The target was a DUF4224 domain-containing protein from Pseudomonadota: MSIFLDDDDVARLAGTKIKSRQVAQLRIMGILFYINAAGRPVVPRSAVEGNNQPLNQDQSWTPNVLKHG

The starting binder was an antibody Fv: VH: QVQLQQSGPRLVRPSQTLSLTCAISGDSISKNFAASSWIRQSPSRGLEWLGRTSYLGEWKNDYAVSVKSRITVNPDTSRNQFTLQLNSVTPEDTALYYCARAGVTGNVIDQHLFHYWGQGTLVTVSS VL: QSALTQPASVSGSPGQSITISCTGTSSDIDDDNLVNWYQQHPDKAPKVLLYENSLRASGVSSRFSGSKSGNTASLTISGLQAEDQADYHCSSPTDSGTIVFGGGTKLTVL

Predicted starting complex, target first:
Amino acid sequence: MSIFLDDDDVARLAGTKIKSRQVAQLRIMGILFYINAAGRPVVPRSAVEGNNQPLNQDQSWTPNVLKHG
Amino acid sequence: QVQLQQSGPRLVRPSQTLSLTCAISGDSISKNFAASSWIRQSPSRGLEWLGRTSYLGEWKNDYAVSVKSRITVNPDTSRNQFTLQLNSVTPEDTALYYCARAGVTGNVIDQHLFHYWGQGTLVTVSS
Amino acid sequence: QSALTQPASVSGSPGQSITISCTGTSSDIDDDNLVNWYQQHPDKAPKVLLYENSLRASGVSSRFSGSKSGNTASLTISGLQAEDQADYHCSSPTDSGTIVFGGGTKLTVL
């Protein structure tokens, strides 16, 4: 099982299939995500299942789900 | 705070290999999606992205087409640093070389955004 | 790969507004690419100014704004000040995931 939501899950979560609008919507929702080489948002499953940790501090921080990767 | 410190020689002869090192403090080079890049700047070409290394369960490298046959970017996790290796240099490789690294903006890491920059190393390729 | 096209120089007087364009092919700038802008003062490394076409980096004045239409991204500086005199660079990811920069724009404040 992938530790990331698939593309259909992200589109459902953000309400659009357009990747730039997905990025904008996910930011508004405060959801942790990454932007891959293709410019697509990649959302850890834990970011929507309640294990999310904030990334927005000036200090470095890595989500727990990704530390095991 | 994340800081990048560059080192390496400033004079390289044509046909030799240019090698530079960028040491990272304040963050792990293995932080997922936080890509580590090399970028150079010259008066004739402006800023030019050369390549990156990034980690997500495994290391992935991406290189600019213009240098792909000659470039290697290597992570060194034990020293928390990454290197540039550019083979077969010519005087056209003379430039100010920067290392740069993606950072966090809000709840996002974007590997295409260069939030942290090294101090720059002017490399001259000359006989 | 194609460099993004920026004017080599622009100038303005204090208090005026100026706009710097950044134009690419459809593979470099389209409706869906996210363009970044960097400010570079002399003898310093670039620093992030705008990201994702229009979001301001921490500490960046609201006098800096960005937009994108078609294959052109634009950086607008309103209320021009002497400290805005710098080089400005745009960048965009390509369809292959590599990164291209514009040629840079030297802004002179007269």

The site spanned a target helix bearing Lys19, Ser20, Val23 and Arg27, and a strand running from Phe33 to Asn36. Heavy-chain CDR-H3 paired with the strand through backbone hydrogen bonds, while light-chain CDR-L1 and CDR-L2 lay against the helix. Residues are numbered sequentially along each chain, without an antibody numbering scheme. All structures and outcomes were computed predictions, and none was confirmed by experiment.

## Trial 1: heavy-chain Phe114

The first mutation put leucine in place of heavy-chain Phe114, a CDR-H3 residue with no stable contact with the target. The modelled interface improved, and this design became the running best. Leucine made no lasting contact either, so the contacts did not explain the gain.

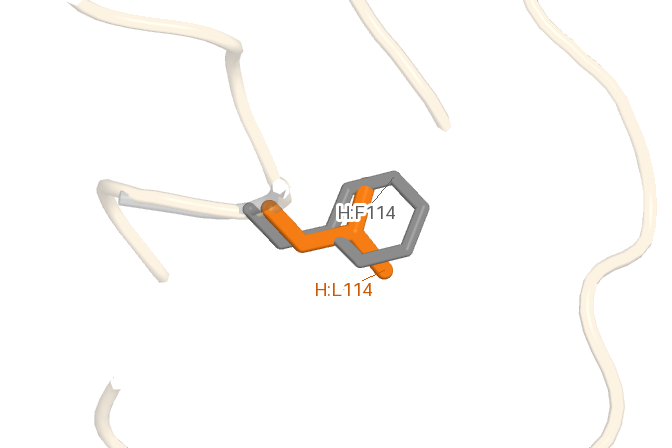
Leucine (orange) in place of heavy-chain Phe114 (gray), with no target residue (blue in other close-ups) near enough to draw. The close-ups each come from a single predicted structure, whose polar contacts are dashed; the text follows the consensus of the predictions, so the two can differ.

## Trial 2: light-chain Tyr51

Proline was tried in place of light-chain Tyr51, a framework residue that only grazed target Arg27. It was predicted to be harmful and was dropped. The binder shifted, bringing the proline, light-chain Ala57 and heavy-chain Thr105 against target Trp61. Proline removes the aromatic ring and constrains the backbone, either of which may have disturbed the support for CDR-L2.

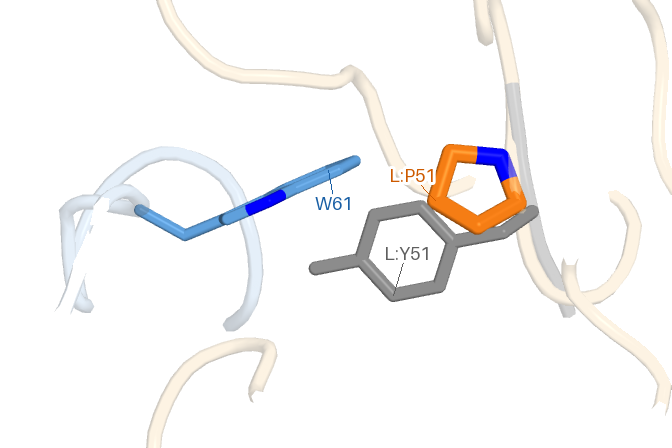
Proline in place of light-chain Tyr51, with target Trp61.

## Trial 3: heavy-chain Ile109

Methionine was introduced in place of heavy-chain Ile109, which packed against target Tyr34 and formed backbone hydrogen bonds with target Phe33 and Ile35. The mutation was predicted to be neutral, and the running best stood. Methionine preserved all these contacts, probably because backbone pairing does not require one particular hydrophobic side chain.

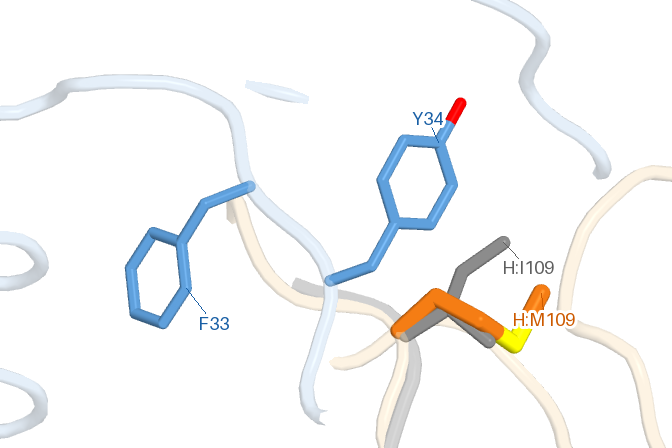
Methionine in place of heavy-chain Ile109, with target Phe33 and Tyr34.

## Trial 4: heavy-chain Val108

This trial put tryptophan in place of heavy-chain Val108, which nestled among target Arg27, Phe33 and Ile35. It was predicted to be severely damaging, and valine stayed. The binder could no longer be placed reliably, leaving no new contacts to interpret. The fused rings may have been too bulky for the space between helix and strand.

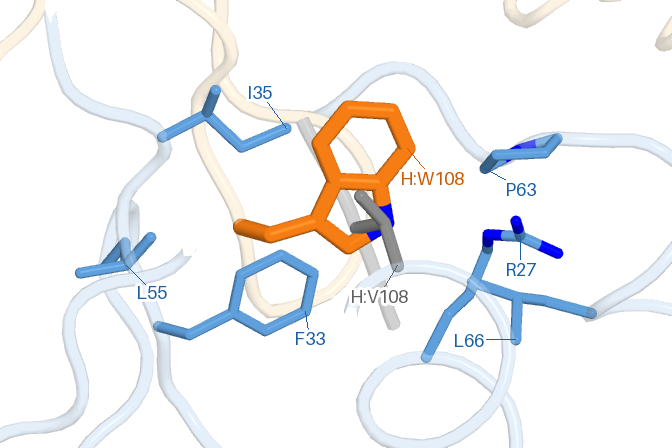
Tryptophan in place of heavy-chain Val108, with target residues including Arg27, Phe33 and Ile35.

## Trial 5: light-chain Glu52

In CDR-L2, aspartate was tested in place of light-chain Glu52, which lay against target Arg27 and formed a salt bridge with it. The change was predicted to be tolerated but was not adopted. The shorter acid kept the bridge and lost the packing, and heavy-chain Thr105 lost a hydrogen bond to the same arginine. Light-chain Tyr51 now packed there, perhaps compensating.

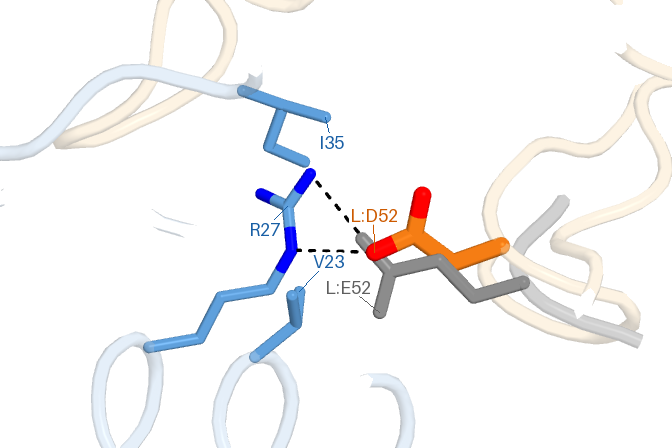
Aspartate in place of light-chain Glu52, with target Val23, Arg27 and Ile35.

## Trial 6: heavy-chain Asp110

Glutamine was put in place of heavy-chain Asp110, a CDR-H3 residue resting on target Ile35. The modelled interface deteriorated sharply, so aspartate was retained. Glutamine still touched Ile35, but although some contacts formed elsewhere, hydrogen bonds were lost between heavy-chain Asn107 and target Phe33, and between heavy-chain His112 and target Ala37. The negative charge may have helped to position the loop near target Arg27.

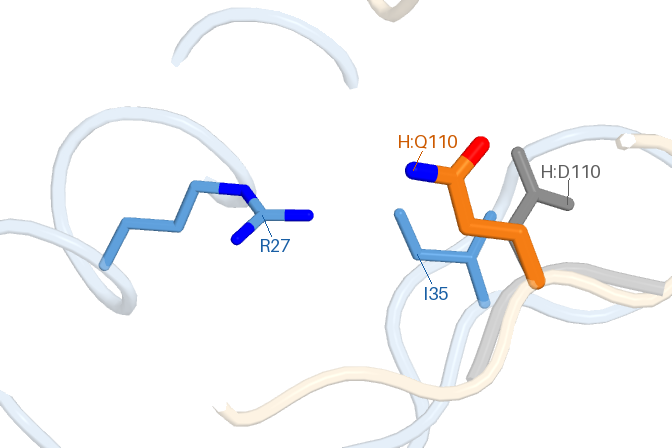
Glutamine in place of heavy-chain Asp110, with target Arg27 and Ile35.

## Trial 7: heavy-chain Asn32

CDR-H1 received leucine in place of heavy-chain Asn32, which had contacted target Trp61. This was predicted to be beneficial and was carried forward. Leucine packed against target Tyr34 instead, and heavy-chain Gln111 gained hydrogen bonds to the backbone of target Ile35 and Ala37. Hydrophobic cover for the tyrosine, with firmer strand pairing, plausibly outweighed losses such as the contact between heavy-chain Leu56 and target Phe4.

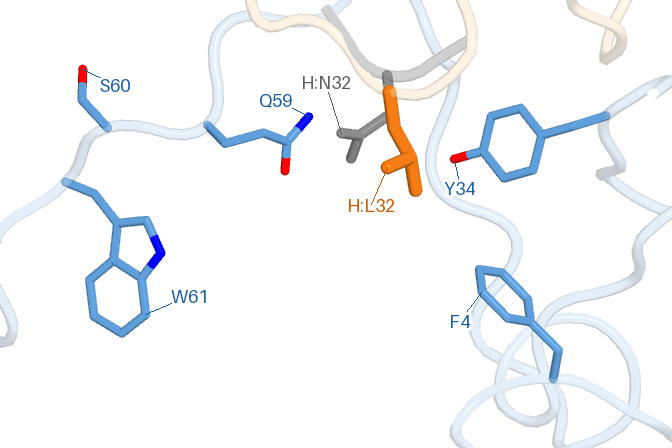
Leucine in place of heavy-chain Asn32, with target residues including Phe4, Tyr34 and Trp61.

## Trial 8: heavy-chain His112

Asparagine was tried in place of heavy-chain His112, which touched target Ala37 and hydrogen-bonded to its backbone. The mutation was predicted to be advantageous and joined the running best. Asparagine stayed against Ala37 but bonded to the backbone of target Asn36, while heavy-chain Arg52 and Gln111 also came to rest on Ala37. The smaller polar side chain may have let its neighbours close around the alanine.

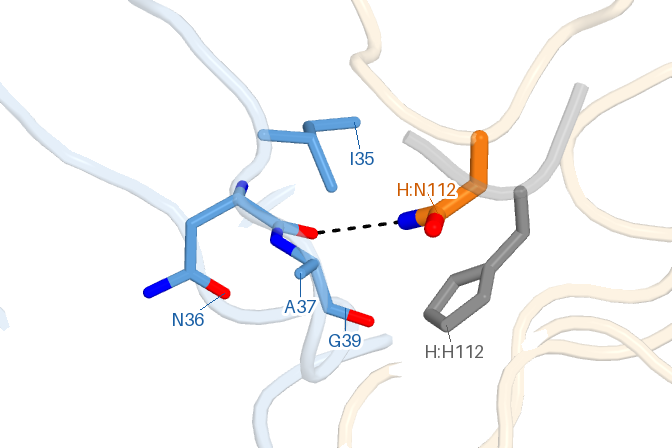
Asparagine in place of heavy-chain His112, with target Ile35, Asn36, Ala37 and Gly39.

## Trial 9: heavy-chain Val108

Tyrosine was introduced in place of heavy-chain Val108, still seated among target Arg27, Phe33 and Ile35. It was predicted to be harmless, though it did not displace the running best. Tyrosine kept the same partners, and hydrogen bonds gained elsewhere may have offset those lost between heavy-chain Thr105 and target Arg27. A single ring apparently fitted where tryptophan had not, although the two were tested in different backgrounds.

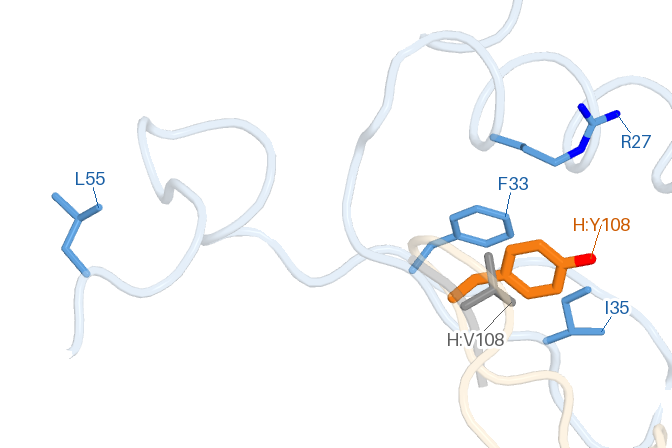
Tyrosine in place of heavy-chain Val108, with target Arg27, Phe33, Ile35 and Leu55.

## Trial 10: heavy-chain Ser28

Arginine was put in place of heavy-chain Ser28, a CDR-H1 residue without a persistent target partner. The modelled interface was essentially unchanged in quality, and serine remained. Arginine found no partner either, and a hydrogen bond between light-chain Asp31 and target Ser20 disappeared without evident cost.

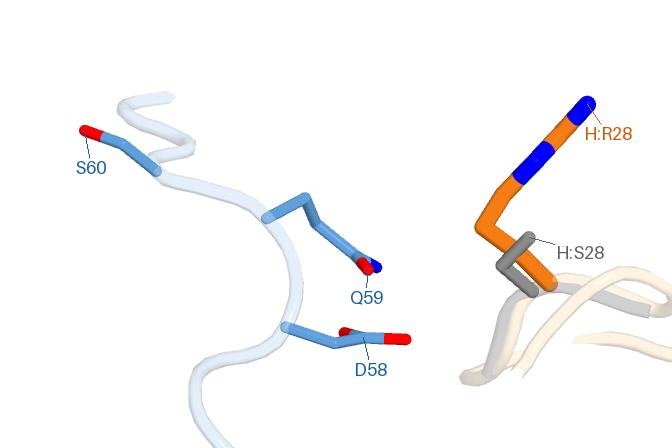
Arginine in place of heavy-chain Ser28, with target Asp58, Gln59 and Ser60.

## Trial 11: heavy-chain Asp110

Lysine in place of heavy-chain Asp110 reversed the charge of a residue lying against target Ile35. This was predicted to be strongly deleterious and was discarded. Lysine still reached Ile35 but brought its positive charge close to target Arg27. The binder shifted, and heavy-chain Thr105 lost a hydrogen bond to that arginine. Repulsion probably contributed, but since neutral glutamine had also fared badly, loss of the aspartate was the likelier common cause.

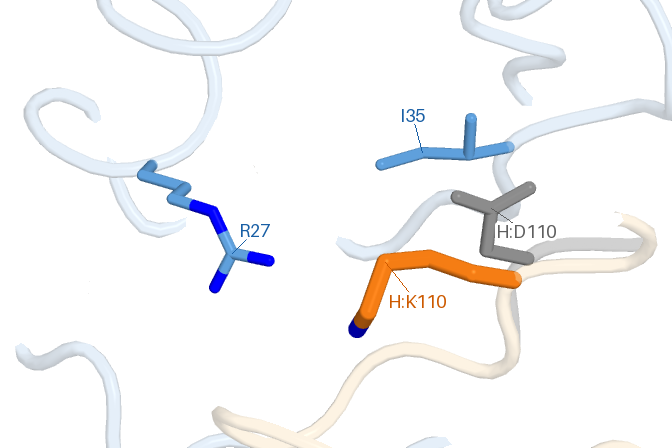
Lysine in place of heavy-chain Asp110, with target Arg27 and Ile35.

## Trial 12: heavy-chain Arg52

In CDR-H2, leucine was tested in place of heavy-chain Arg52, which leaned on target Ala37. The modelled interface deteriorated, and arginine was kept. Leucine made no stable target contact, and heavy-chain Gln111 also lost its packing against Ala37. New light-chain contacts with target Lys19, Ala38 and Gly39 did not make up the difference, suggesting that arginine's reach helped to enclose the alanine.

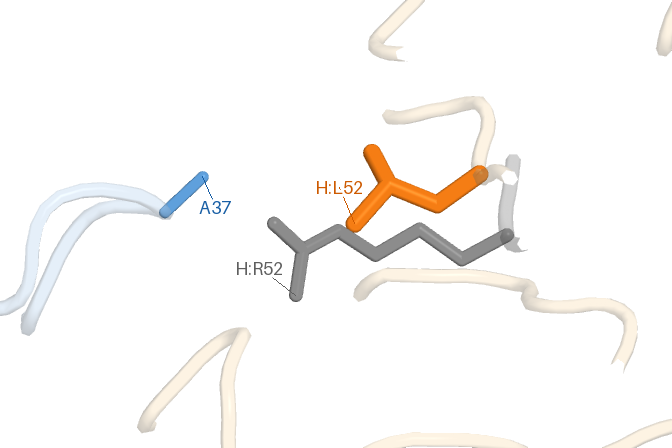
Leucine in place of heavy-chain Arg52, with target Ala37.

## Trial 13: heavy-chain Lys31

Arginine was tried in place of heavy-chain Lys31, a CDR-H1 residue hydrogen-bonded to the backbone of target Leu55. The exchange was predicted to be neutral and was not carried forward. Arginine formed no lasting contact, which implied that the original bond contributed little.

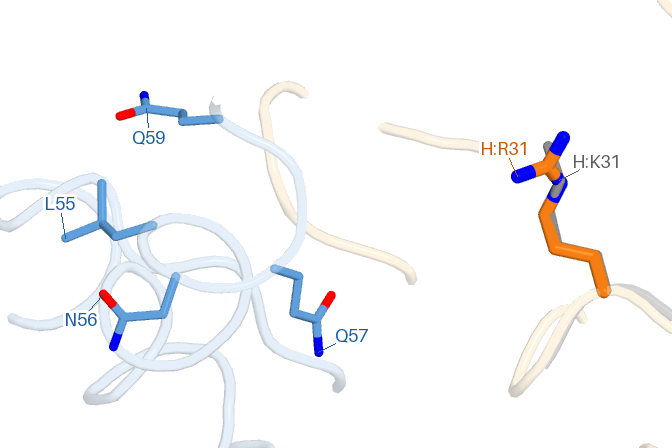
Arginine in place of heavy-chain Lys31, with target Leu55, Asn56, Gln57 and Gln59.

## Trial 14: light-chain Tyr51

Phenylalanine in place of light-chain Tyr51 removed the hydroxyl from a side chain that brushed target Arg27. It was predicted to be tolerated, leaving the running best as it was. The glancing contact persisted, although heavy-chain Asn107 no longer packed against target Leu32. Set beside the proline result, this suggested that the ring or an unconstrained backbone mattered more than the hydroxyl.

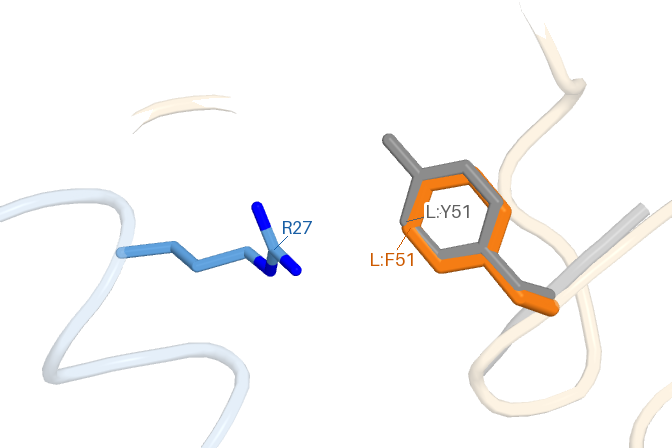
Phenylalanine in place of light-chain Tyr51, with target Arg27.

## Trial 15: heavy-chain Ser30

Threonine was introduced in place of heavy-chain Ser30, a CDR-H1 residue with no regular target contact. The modelled interface neither improved nor deteriorated appreciably, and serine stayed. Threonine did not engage the target either, so its extra methyl group presumably had nothing there to pack against.

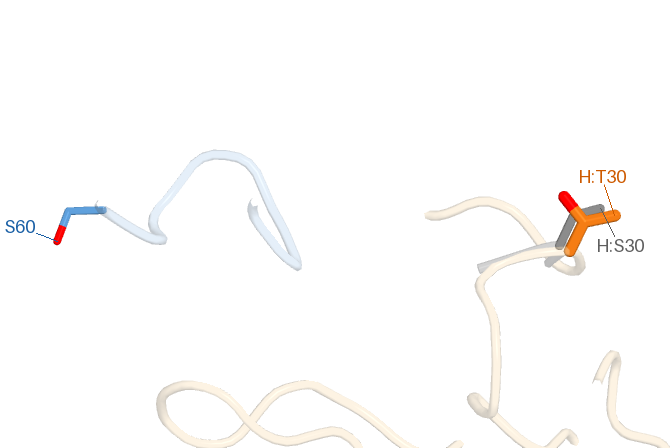
Threonine in place of heavy-chain Ser30, with target Ser60.

## The resulting design

The overall best was the design from trial 8, with three heavy-chain mutations: leucine in place of Phe114, leucine in place of Asn32 and asparagine in place of His112. Its interface was modelled with confidence and was predicted to be far better than the starting one.

Its sequence was: VH: QVQLQQSGPRLVRPSQTLSLTCAISGDSISKLFAASSWIRQSPSRGLEWLGRTSYLGEWKNDYAVSVKSRITVNPDTSRNQFTLQLNSVTPEDTALYYCARAGVTGNVIDQNLLHYWGQGTLVTVSS VL: QSALTQPASVSGSPGQSITISCTGTSSDIDDDNLVNWYQQHPDKAPKVLLYENSLRASGVSSRFSGSKSGNTASLTISGLQAEDQADYHCSSPTDSGTIVFGGGTKLTVL

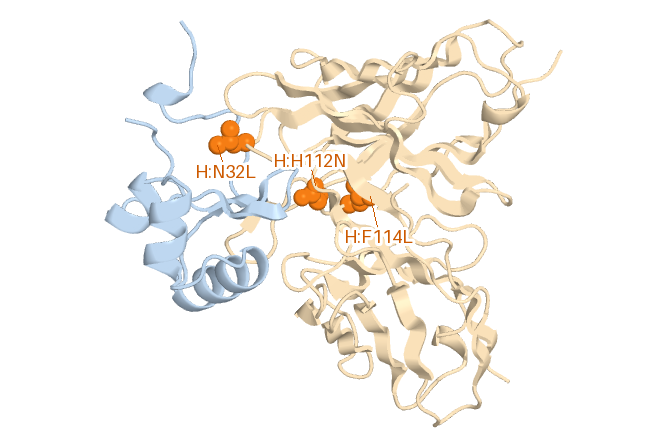
The final complex, with the target pale blue, the binder pale orange and the side chains that differ from the start as orange spheres.

The predictions favored a CDR-H3 paired with the target strand through the backbone of heavy-chain residues 107, 109 and 111. Within that loop they accepted valine or tyrosine at 108 and isoleucine or methionine at 109, and strongly preferred acidic aspartate at 110. Around the strand, they favored hydrophobic leucine at heavy-chain 32 against target Tyr34, and both a small amide at heavy-chain 112 and a long arginine at heavy-chain 52 beside target Ala37. Leucine was also preferred at heavy-chain 114, for no visible reason. On the helix side, either acid at light-chain 52 sustained the salt bridge to target Arg27, and either tyrosine or phenylalanine served at light-chain 51.

The changes to avoid, on these predictions, were above all tryptophan at heavy-chain 108 and neutralizing or reversing the charge at heavy-chain 110, followed by leucine at heavy-chain 52 and proline at light-chain 51.